The target is a PH domain-containing protein from Intramacronucleata.

Target sequence: MIMKEGWIFKRSRYLQQWKKRYAVLTKDHLLTFREKGTYINPTEAIKMDVCSTVKSSDDEINKEFSFKLDIAGTTFFFYAESYEEKEGWIGALGRSMIKPSIMIDEAFDNEYM

Starting nanobody (VHH), numbered sequentially along the chain: QVQLQESGGGLVQAGGSLRLSCAASGSTSGINAMGWYRQAPGKEREQVAGILDQVIAIYADSVKGRFTISRDNDTVYLQMNSLKPEDTAVYYCAASRGATFTLNMPWDYWGQGTQVTVSS

Computed backbone of the complex, before any changes:
């Protein structure tokens, strides 16, 4: 199930170059693609169950509408095309990082947040 | 310590198919991704395909539509269809404990390789 999708810019770690990517967030993964609408052969996949934080990074890296995602000692930087999209991504990513308590009885809904 | 053992290499005619297998043994819990690389004589090693969490697959452009990666627990497979002479290479299995997955990521463990030769 897709929680959020859309175009973003992702910074490469080695050369720190911004690359335009179509991002798709599911409960378990953040996927990036070169093209919209294919949903196959992503350029990168990130496991959401090991992400620790998501927050604004505009002042930290001097990039408007930017945000960062911390994963097992690695930080990924992104920026969106607008403030609204940035806030949408931070909210969606934050929701995907929150796991409800596990219930033995399956009568409870498994919704998160 | 993880050991990777490839099998299934060999000689095949162009247009044919071959299925590679790679079994991981040892301390295999926590392996999140497995993949296949190849190196032809005189060329740099290149990633062919990789799979994360048994469900997210990435392929090099040169093999899209012809090769399929799959994984069952600690064994990764590469089904190679419509083989061409340019697919001739030593194929290496790789495994990673990392949380991210991309074509150029570093890999923690490597196999010894298996030869694939595609004749005209």
């Amino acid at each position: 199930m897709i929680m959020k999708e859309g175009w973003i810019f992702k910074r490469s770690r080695y050369l720190q170059q911004w690359k335009k990517r179509y991002a798709v967030l599911t409960k378990d993964h953040l996927l990036t693609f070169r093209e919209k609408g294919t949903y196959i052969n992503p350029t990168e996949a990130i496991k959401m169950d090991v992400c620790s934080t998501v927050k604004s990074s505009d002042d930290e890296i001097n990039k408007e509408f930017s945000f960062k995602l911390d994963i097992a000692g690695t930080t990924f930087f992104f920026y969106a095309e607008s403030y609204e999209e940035k806030e949408g991504w931070i909210g969606a990513l934050g929701r995907s990082m929150i796991k409800p308590s596990i219930m033995i009885d399956e009568a409870f809904d498994n919704e998160y947040m | 310590q993880v050991q990777l053992q490839e099998s299934g290499g060999g000689l095949v005619q162009a247009g044919g198919s071959l299925r590679l297998s790679c079994a991981a043994s040892g301390s295999t819990s926590g392996i999140n991704a497995m993949g296949w690389y190849r190196q032809a004589p005189g060329k740099e090693r290149e990633q062919v395909a990789g799979i994360l969490d048994q469900v997210i697959a990435i392929y090099a452009d040169s093999v899209k539509g012809r090769f399929t990666i799959s994984r069952d627990n600690d064994t990764v497979y590469l089904q190679m269809n419509s083989l061409k002479p340019e697919d001739t290479a030593v194929y290496y299995c790789a495994a990673s404990r990392g949380a991210t997955f991309t074509l150029n990521m570093p890999w923690d463990y490597w196999g010894q390789g298996t030869q694939v030769t595609v004749s005209s």

All structures and binding outcomes here are predictions from modelled interfaces, not measurements.

## Candidate 1

The first change is Ile58 to Ser in the binder's CDR2, where isoleucine rests against target Pro42. With serine there, the binder's predicted hold on the target is essentially unchanged. Ser58 hydrogen-bonds to target Asn41 and the backbone of Pro42, so new polar contacts may offset the lost nonpolar one. The starting sequence remains the working design.

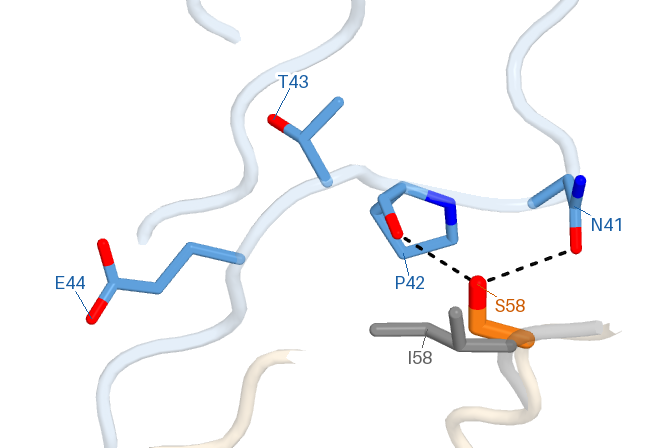
Ile58 to Ser, with the old side chain in gray, the new one in orange, and target Asn41, Pro42, Thr43 and Glu44 in blue. These views use one predicted model apiece and draw its polar contacts as dashes; some don't hold up in repeat predictions, and the text doesn't count them.

## Candidate 2

Asn32 to Lys replaces a CDR1 residue that lies against target Lys47. If this change is introduced, binding is expected to weaken sharply. No reliable bound arrangement emerges, so new contacts cannot be assigned, but repulsion between the lysines is a plausible cause. Asn32 stays.

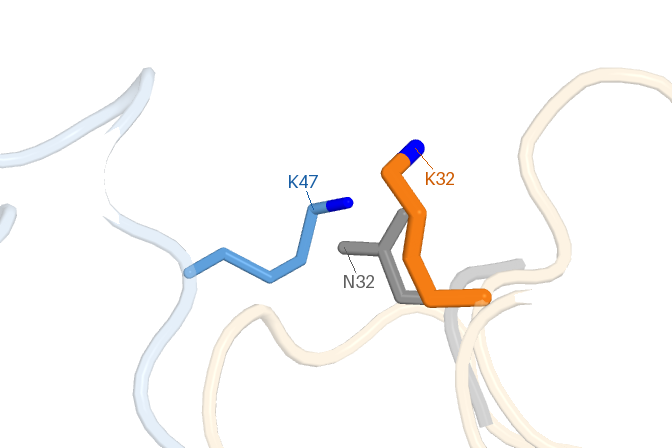
Asn32 to Lys, shown with target Lys47.

## Candidate 3

Ile56 to Asp alters a CDR2 side chain that contacts target His29 and Leu31. The change reads as a large loss for predicted binding. The binder cannot be placed with confidence. A carboxylate probably suits this partly nonpolar patch poorly, since it would have to shed water beside a leucine. Ile56 is retained.

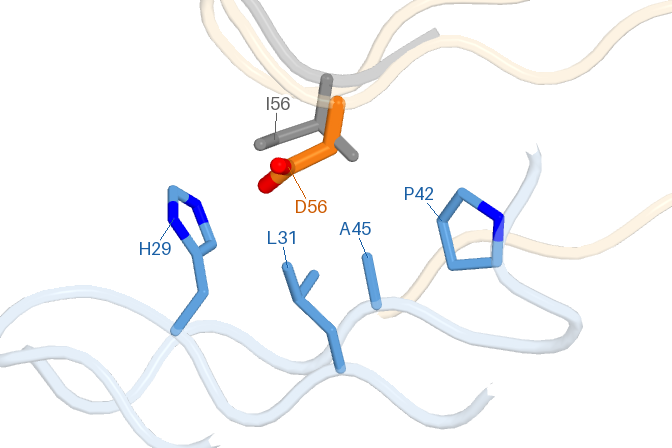
Ile56 to Asp, shown with target His29, Leu31, Pro42 and Ala45.

## Candidate 4

This candidate combines Ile56 to Leu and Ile58 to Phe in CDR2. Ile56 meets target His29 and Leu31, and Ile58 meets target Pro42. With both changes in place, the modelled binder appears to underperform the working design by a wide margin. Its placement is uncertain. Both replacements are hydrophobic, which suggests a problem of shape or bulk, although neither can be blamed individually. Neither is kept.

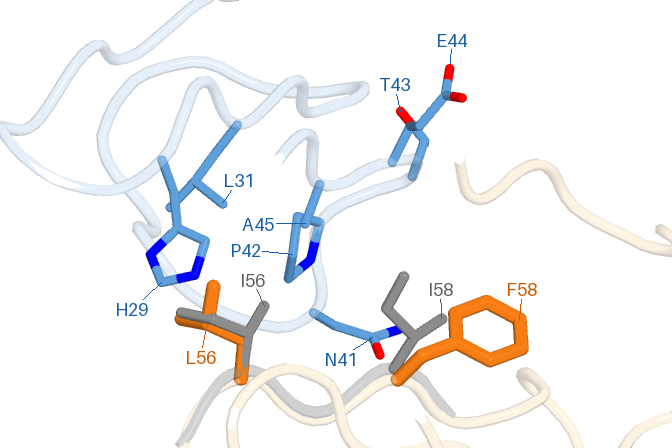
Ile56 to Leu and Ile58 to Phe, laid onto the earlier design's pose, with target residues including His29, Leu31 and Pro42.

## Candidate 5

Trp107 to Tyr changes a CDR3 residue that has no persistent contact with the target. Against the working design, predicted binding is stronger. Tyr107 also makes no lasting contact, and binder Leu52 loses its contact with target Ala45. The contacts do not explain the gain, though an indirect effect on the shape of CDR3 is possible. Tyr107 enters the working design.

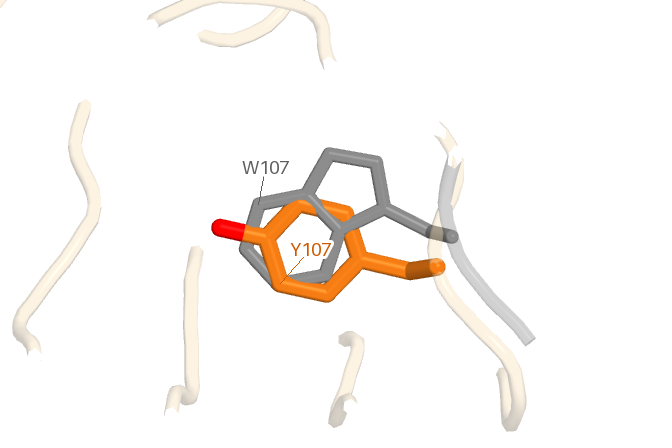
Trp107 to Tyr, with no target residue close enough to be drawn.

## Candidate 6

Asn32 to Arg returns to the CDR1 position that touches target Lys47. With arginine installed, the nanobody is predicted to prove a far inferior binder. The model yields no dependable complex. Lysine and arginine fare alike here, suggesting that a long, positive side chain is unwelcome beside Lys47, whether through charge, size or both. The change is dropped.

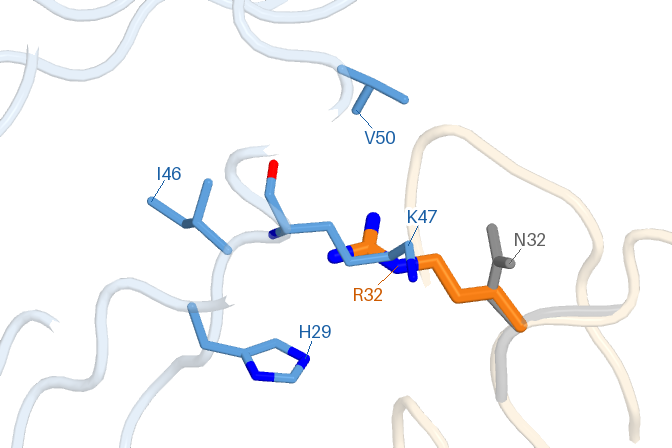
Asn32 to Arg, laid onto the earlier design's pose, with target His29, Ile46, Lys47 and Val50.

## Candidate 7

Ala99 to Tyr enlarges a CDR3 residue whose backbone hydrogen-bonds to the backbone of target Lys47. With tyrosine, the computed grip on the target stays about the same. The backbone bond persists and Tyr99 lies against target Lys47, Val50 and Ala72, while binder Thr102 loses its hydrogen bond to the backbone of target Thr43. These effects may cancel. The working design keeps Ala99.

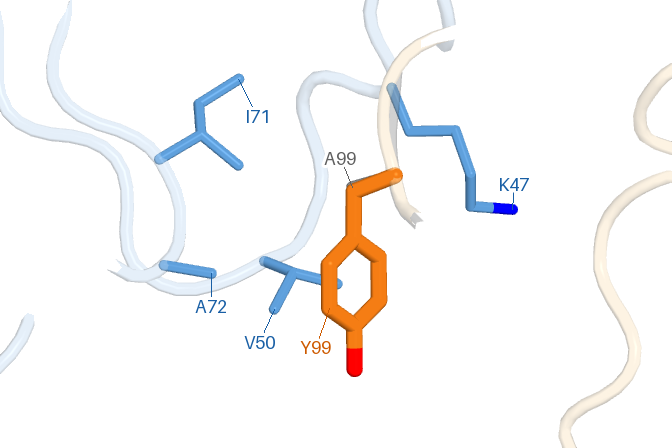
Ala99 to Tyr, shown with target Lys47, Val50, Ile71 and Ala72.

## Candidate 8

Ile58 to Ser is now made alongside Tyr107, again removing the isoleucine that touches target Pro42. If serine is introduced here, binding is expected to stay about the same. Ser58 contacts target Asn41 and hydrogen-bonds to the Pro42 backbone. Elsewhere, target Ala45 regains contact with binder Leu52 but loses side-chain contact with binder Ile56 and Phe101, and framework Lys64 reaches target Asn41. Contacts seem to be redistributed without net benefit, and Ile58 stays.

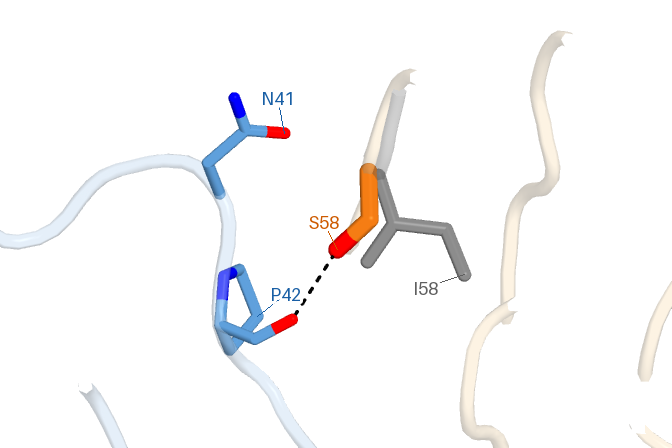
Ile58 to Ser, shown with target Asn41 and Pro42.

## Candidate 9

Phe101 to Leu affects a CDR3 residue that leans on target Ala45 and shares a backbone-to-backbone hydrogen bond with it. With leucine in place, the binder is predicted to outbind the working design. Leu101 keeps the hydrogen bond but gives up the packing contact, while binder Leu52 regains contact with Ala45. The smaller side chain may let CDR2 settle more closely against this target strand. Leu101 is carried forward.

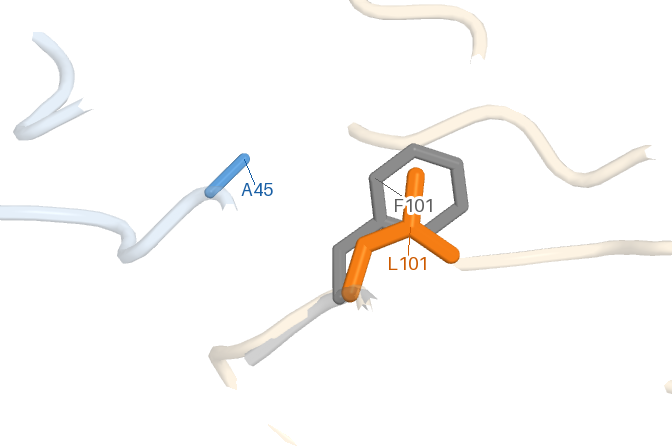
Phe101 to Leu, shown with target Ala45.

## Candidate 10

Leu52 to Gln replaces the CDR2 side chain that sits against target Ala45 and Lys47. Relative to the working design, computed binding is much weaker. Gln52 touches the same residues, so lost partners do not account for the result. A polar amide is probably a poor match for the alanine methyl group and the hydrocarbon stem of the lysine. Leu52 is retained.

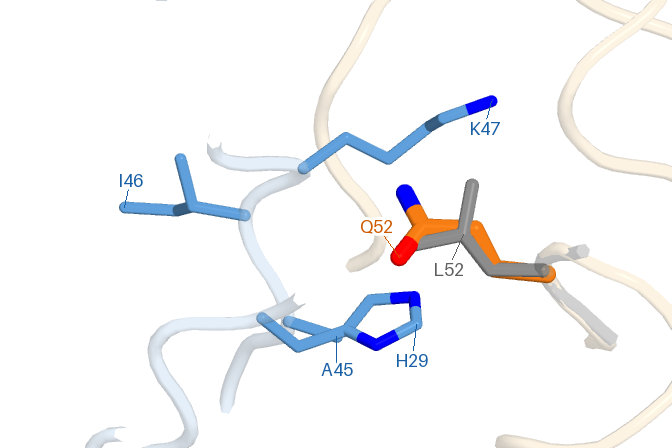
Leu52 to Gln, shown with target His29, Ala45, Ile46 and Lys47.

## Candidate 11

Thr102 to Gly removes the side chain of a CDR3 residue that hydrogen-bonds to the backbone of target Thr43 and touches Glu44. With glycine installed, the nanobody is expected to be an inferior binder. Gly102 only grazes those residues. Framework Lys64 now contacts target Asn41 and lies near the similarly charged target Arg34. The lost contacts, a more flexible loop and charge repulsion could each contribute. Glycine is not adopted.

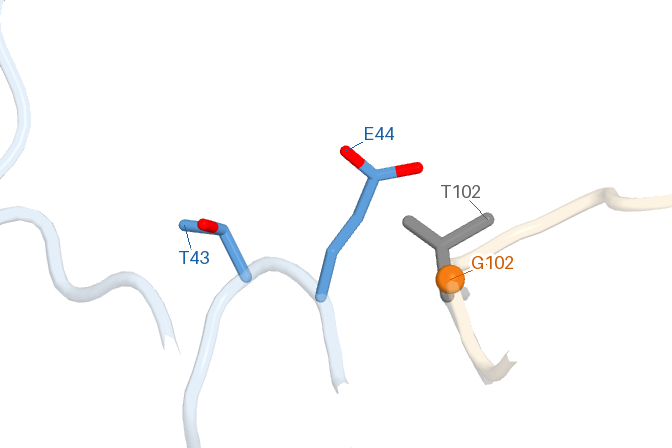
Thr102 to Gly, shown with target Thr43 and Glu44.

## Candidate 12

The change is Ala99 to Glu. In the current working design, this alanine pairs its backbone with that of target Lys47 and also touches Lys47 and Val50. With glutamate, the modelled hold on the target loosens. These contacts all survive, and binder Asn32 even gains a hydrogen bond to Lys47, so the contacts do not explain the loss. One possibility is the cost of placing a charge near nonpolar Val50 without forming a salt bridge. Ala99 stays.

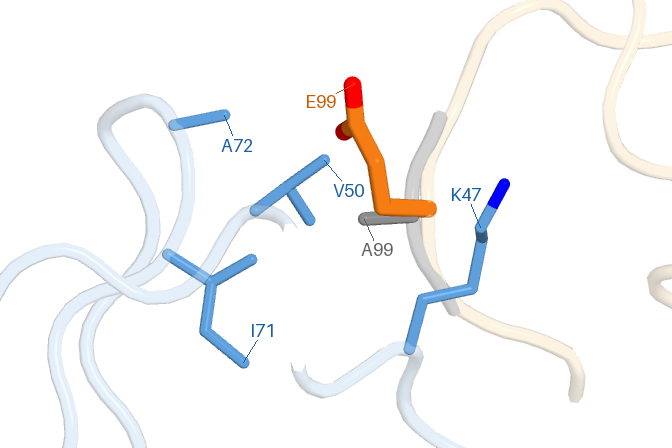
Ala99 to Glu, shown with target Lys47, Val50, Ile71 and Ala72.

## Candidate 13

Ala99 to Asp puts a shorter acid in place of the same alanine, next to target Lys47 and Val50. This amounts to a large predicted loss for binding. No trustworthy binding geometry is obtained. Because tyrosine was tolerated earlier and both acids fare poorly, negative charge is a likelier cause than bulk. Aspartate also holds its charge closer to the backbone, where it might disturb the pairing. It is not kept.

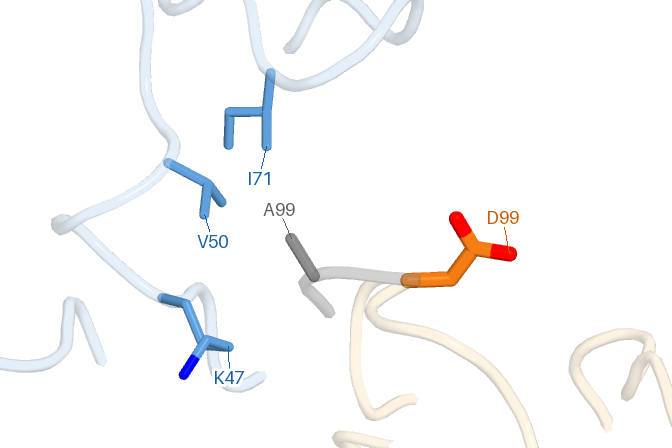
Ala99 to Asp, laid onto the earlier design's pose, with target Lys47, Val50 and Ile71.

## Candidate 14

Ile58 to Val is combined with Leu101 to Phe. Ile58 touches target Pro42, and Leu101 pairs with the backbone of target Ala45. With both changes in place, the binder appears to fall short of the working design in predicted binding. Val58 contacts target Asn41 and Pro42, and Phe101 again leans on Ala45, which binder Leu52 no longer touches. This reverses candidate 9, making phenylalanine a likely contributor, but the effect of valine is not isolated. Both changes are set aside.

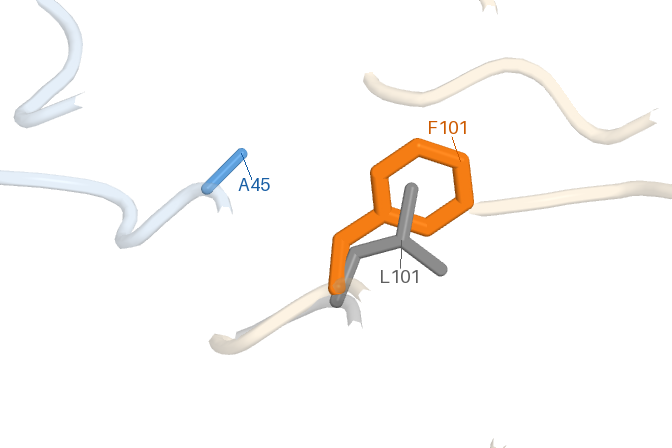
Leu101 to Phe, shown with target Ala45.

## Candidate 15

This candidate pairs Tyr59 to Gln in CDR2 with Thr102 to Asn in CDR3. Tyr59 hydrogen-bonds through its backbone to target Asn41, while Thr102 bonds to the backbone of target Thr43 and touches Glu44. Compared with the working design, modelled binding is stronger. Gln59 preserves the backbone bond. Asn102 stays against Glu44 and hydrogen-bonds to it instead of Thr43. An amide is a suitable donor for a carboxylate, but the gain cannot be assigned to either change alone. Both join the working design.

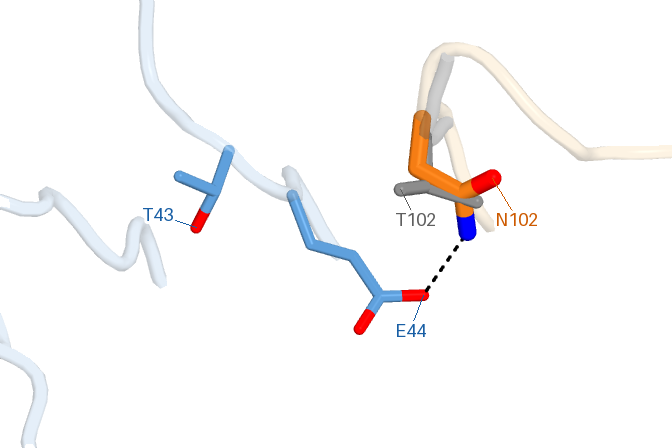
Thr102 to Asn, shown with target Thr43 and Glu44.

## Candidate 16

Ser29 to Phe alters a CDR1 residue with no sustained target contact. With phenylalanine installed, the nanobody is predicted to be a roughly equivalent binder. Phe29 does not engage the target either, probably because the position lies outside the interface. Ser29 is retained.

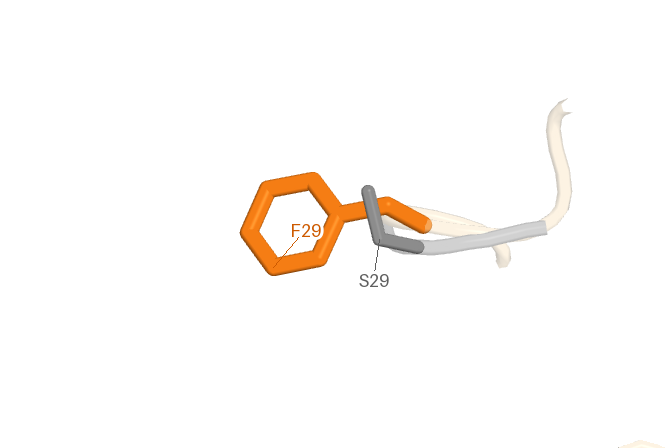
Ser29 to Phe, with no target residue close enough to be drawn.

## Final design

The best design overall is candidate 15, which carries Tyr59 to Gln, Phe101 to Leu, Thr102 to Asn and Trp107 to Tyr. Its predicted binding is far better than that of the starting nanobody, and its interface is modelled with moderate confidence.

Final sequence: QVQLQESGGGLVQAGGSLRLSCAASGSTSGINAMGWYRQAPGKEREQVAGILDQVIAIQADSVKGRFTISRDNDTVYLQMNSLKPEDTAVYYCAASRGATLNLNMPYDYWGQGTQVTVSS

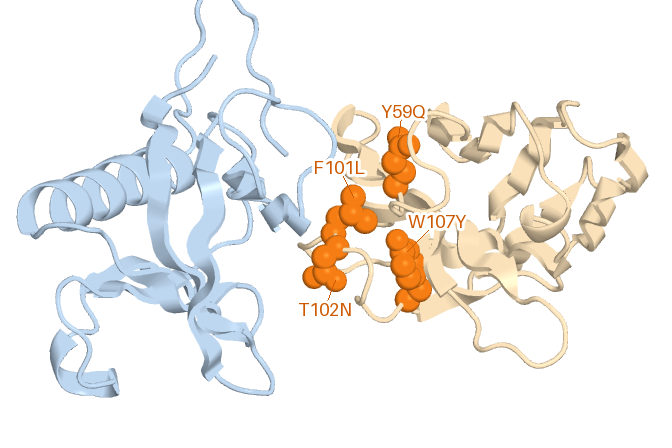
The final complex, with the target in pale blue, the binder in pale orange and the side chains that differ from the start as orange spheres.

## What the target wants from a binder

The predictions favor a CDR3 that runs along the target strand from Thr43 to Lys47. Binder positions 99 and 101 pair their backbones with target Lys47 and Ala45, and between them Thr100, which was never varied, contacts target Ile46 and Phe76. Position 99 accepts alanine or tyrosine, and position 101 prefers leucine to phenylalanine. Position 102 appears to need a polar side chain able to hydrogen-bond, with asparagine favored in combination with Gln59. Tyrosine is preferred at 107 for reasons the contacts do not reveal.

In CDR2, the predictions favor aliphatic side chains, with Leu52 against target Ala45 and Lys47, and Ile56 against target His29, Leu31, Pro42 and Ala45. Binder Asp53, also never varied, hydrogen-bonds to target His29 and forms a salt bridge with Lys47. Position 58 accepts isoleucine or serine beside target Pro42.

The predictions argue against giving the binder long, positive side chains at 32, aspartate at 56, either acid at 99, glutamine at 52, glycine at 102, or Leu56 together with Phe58.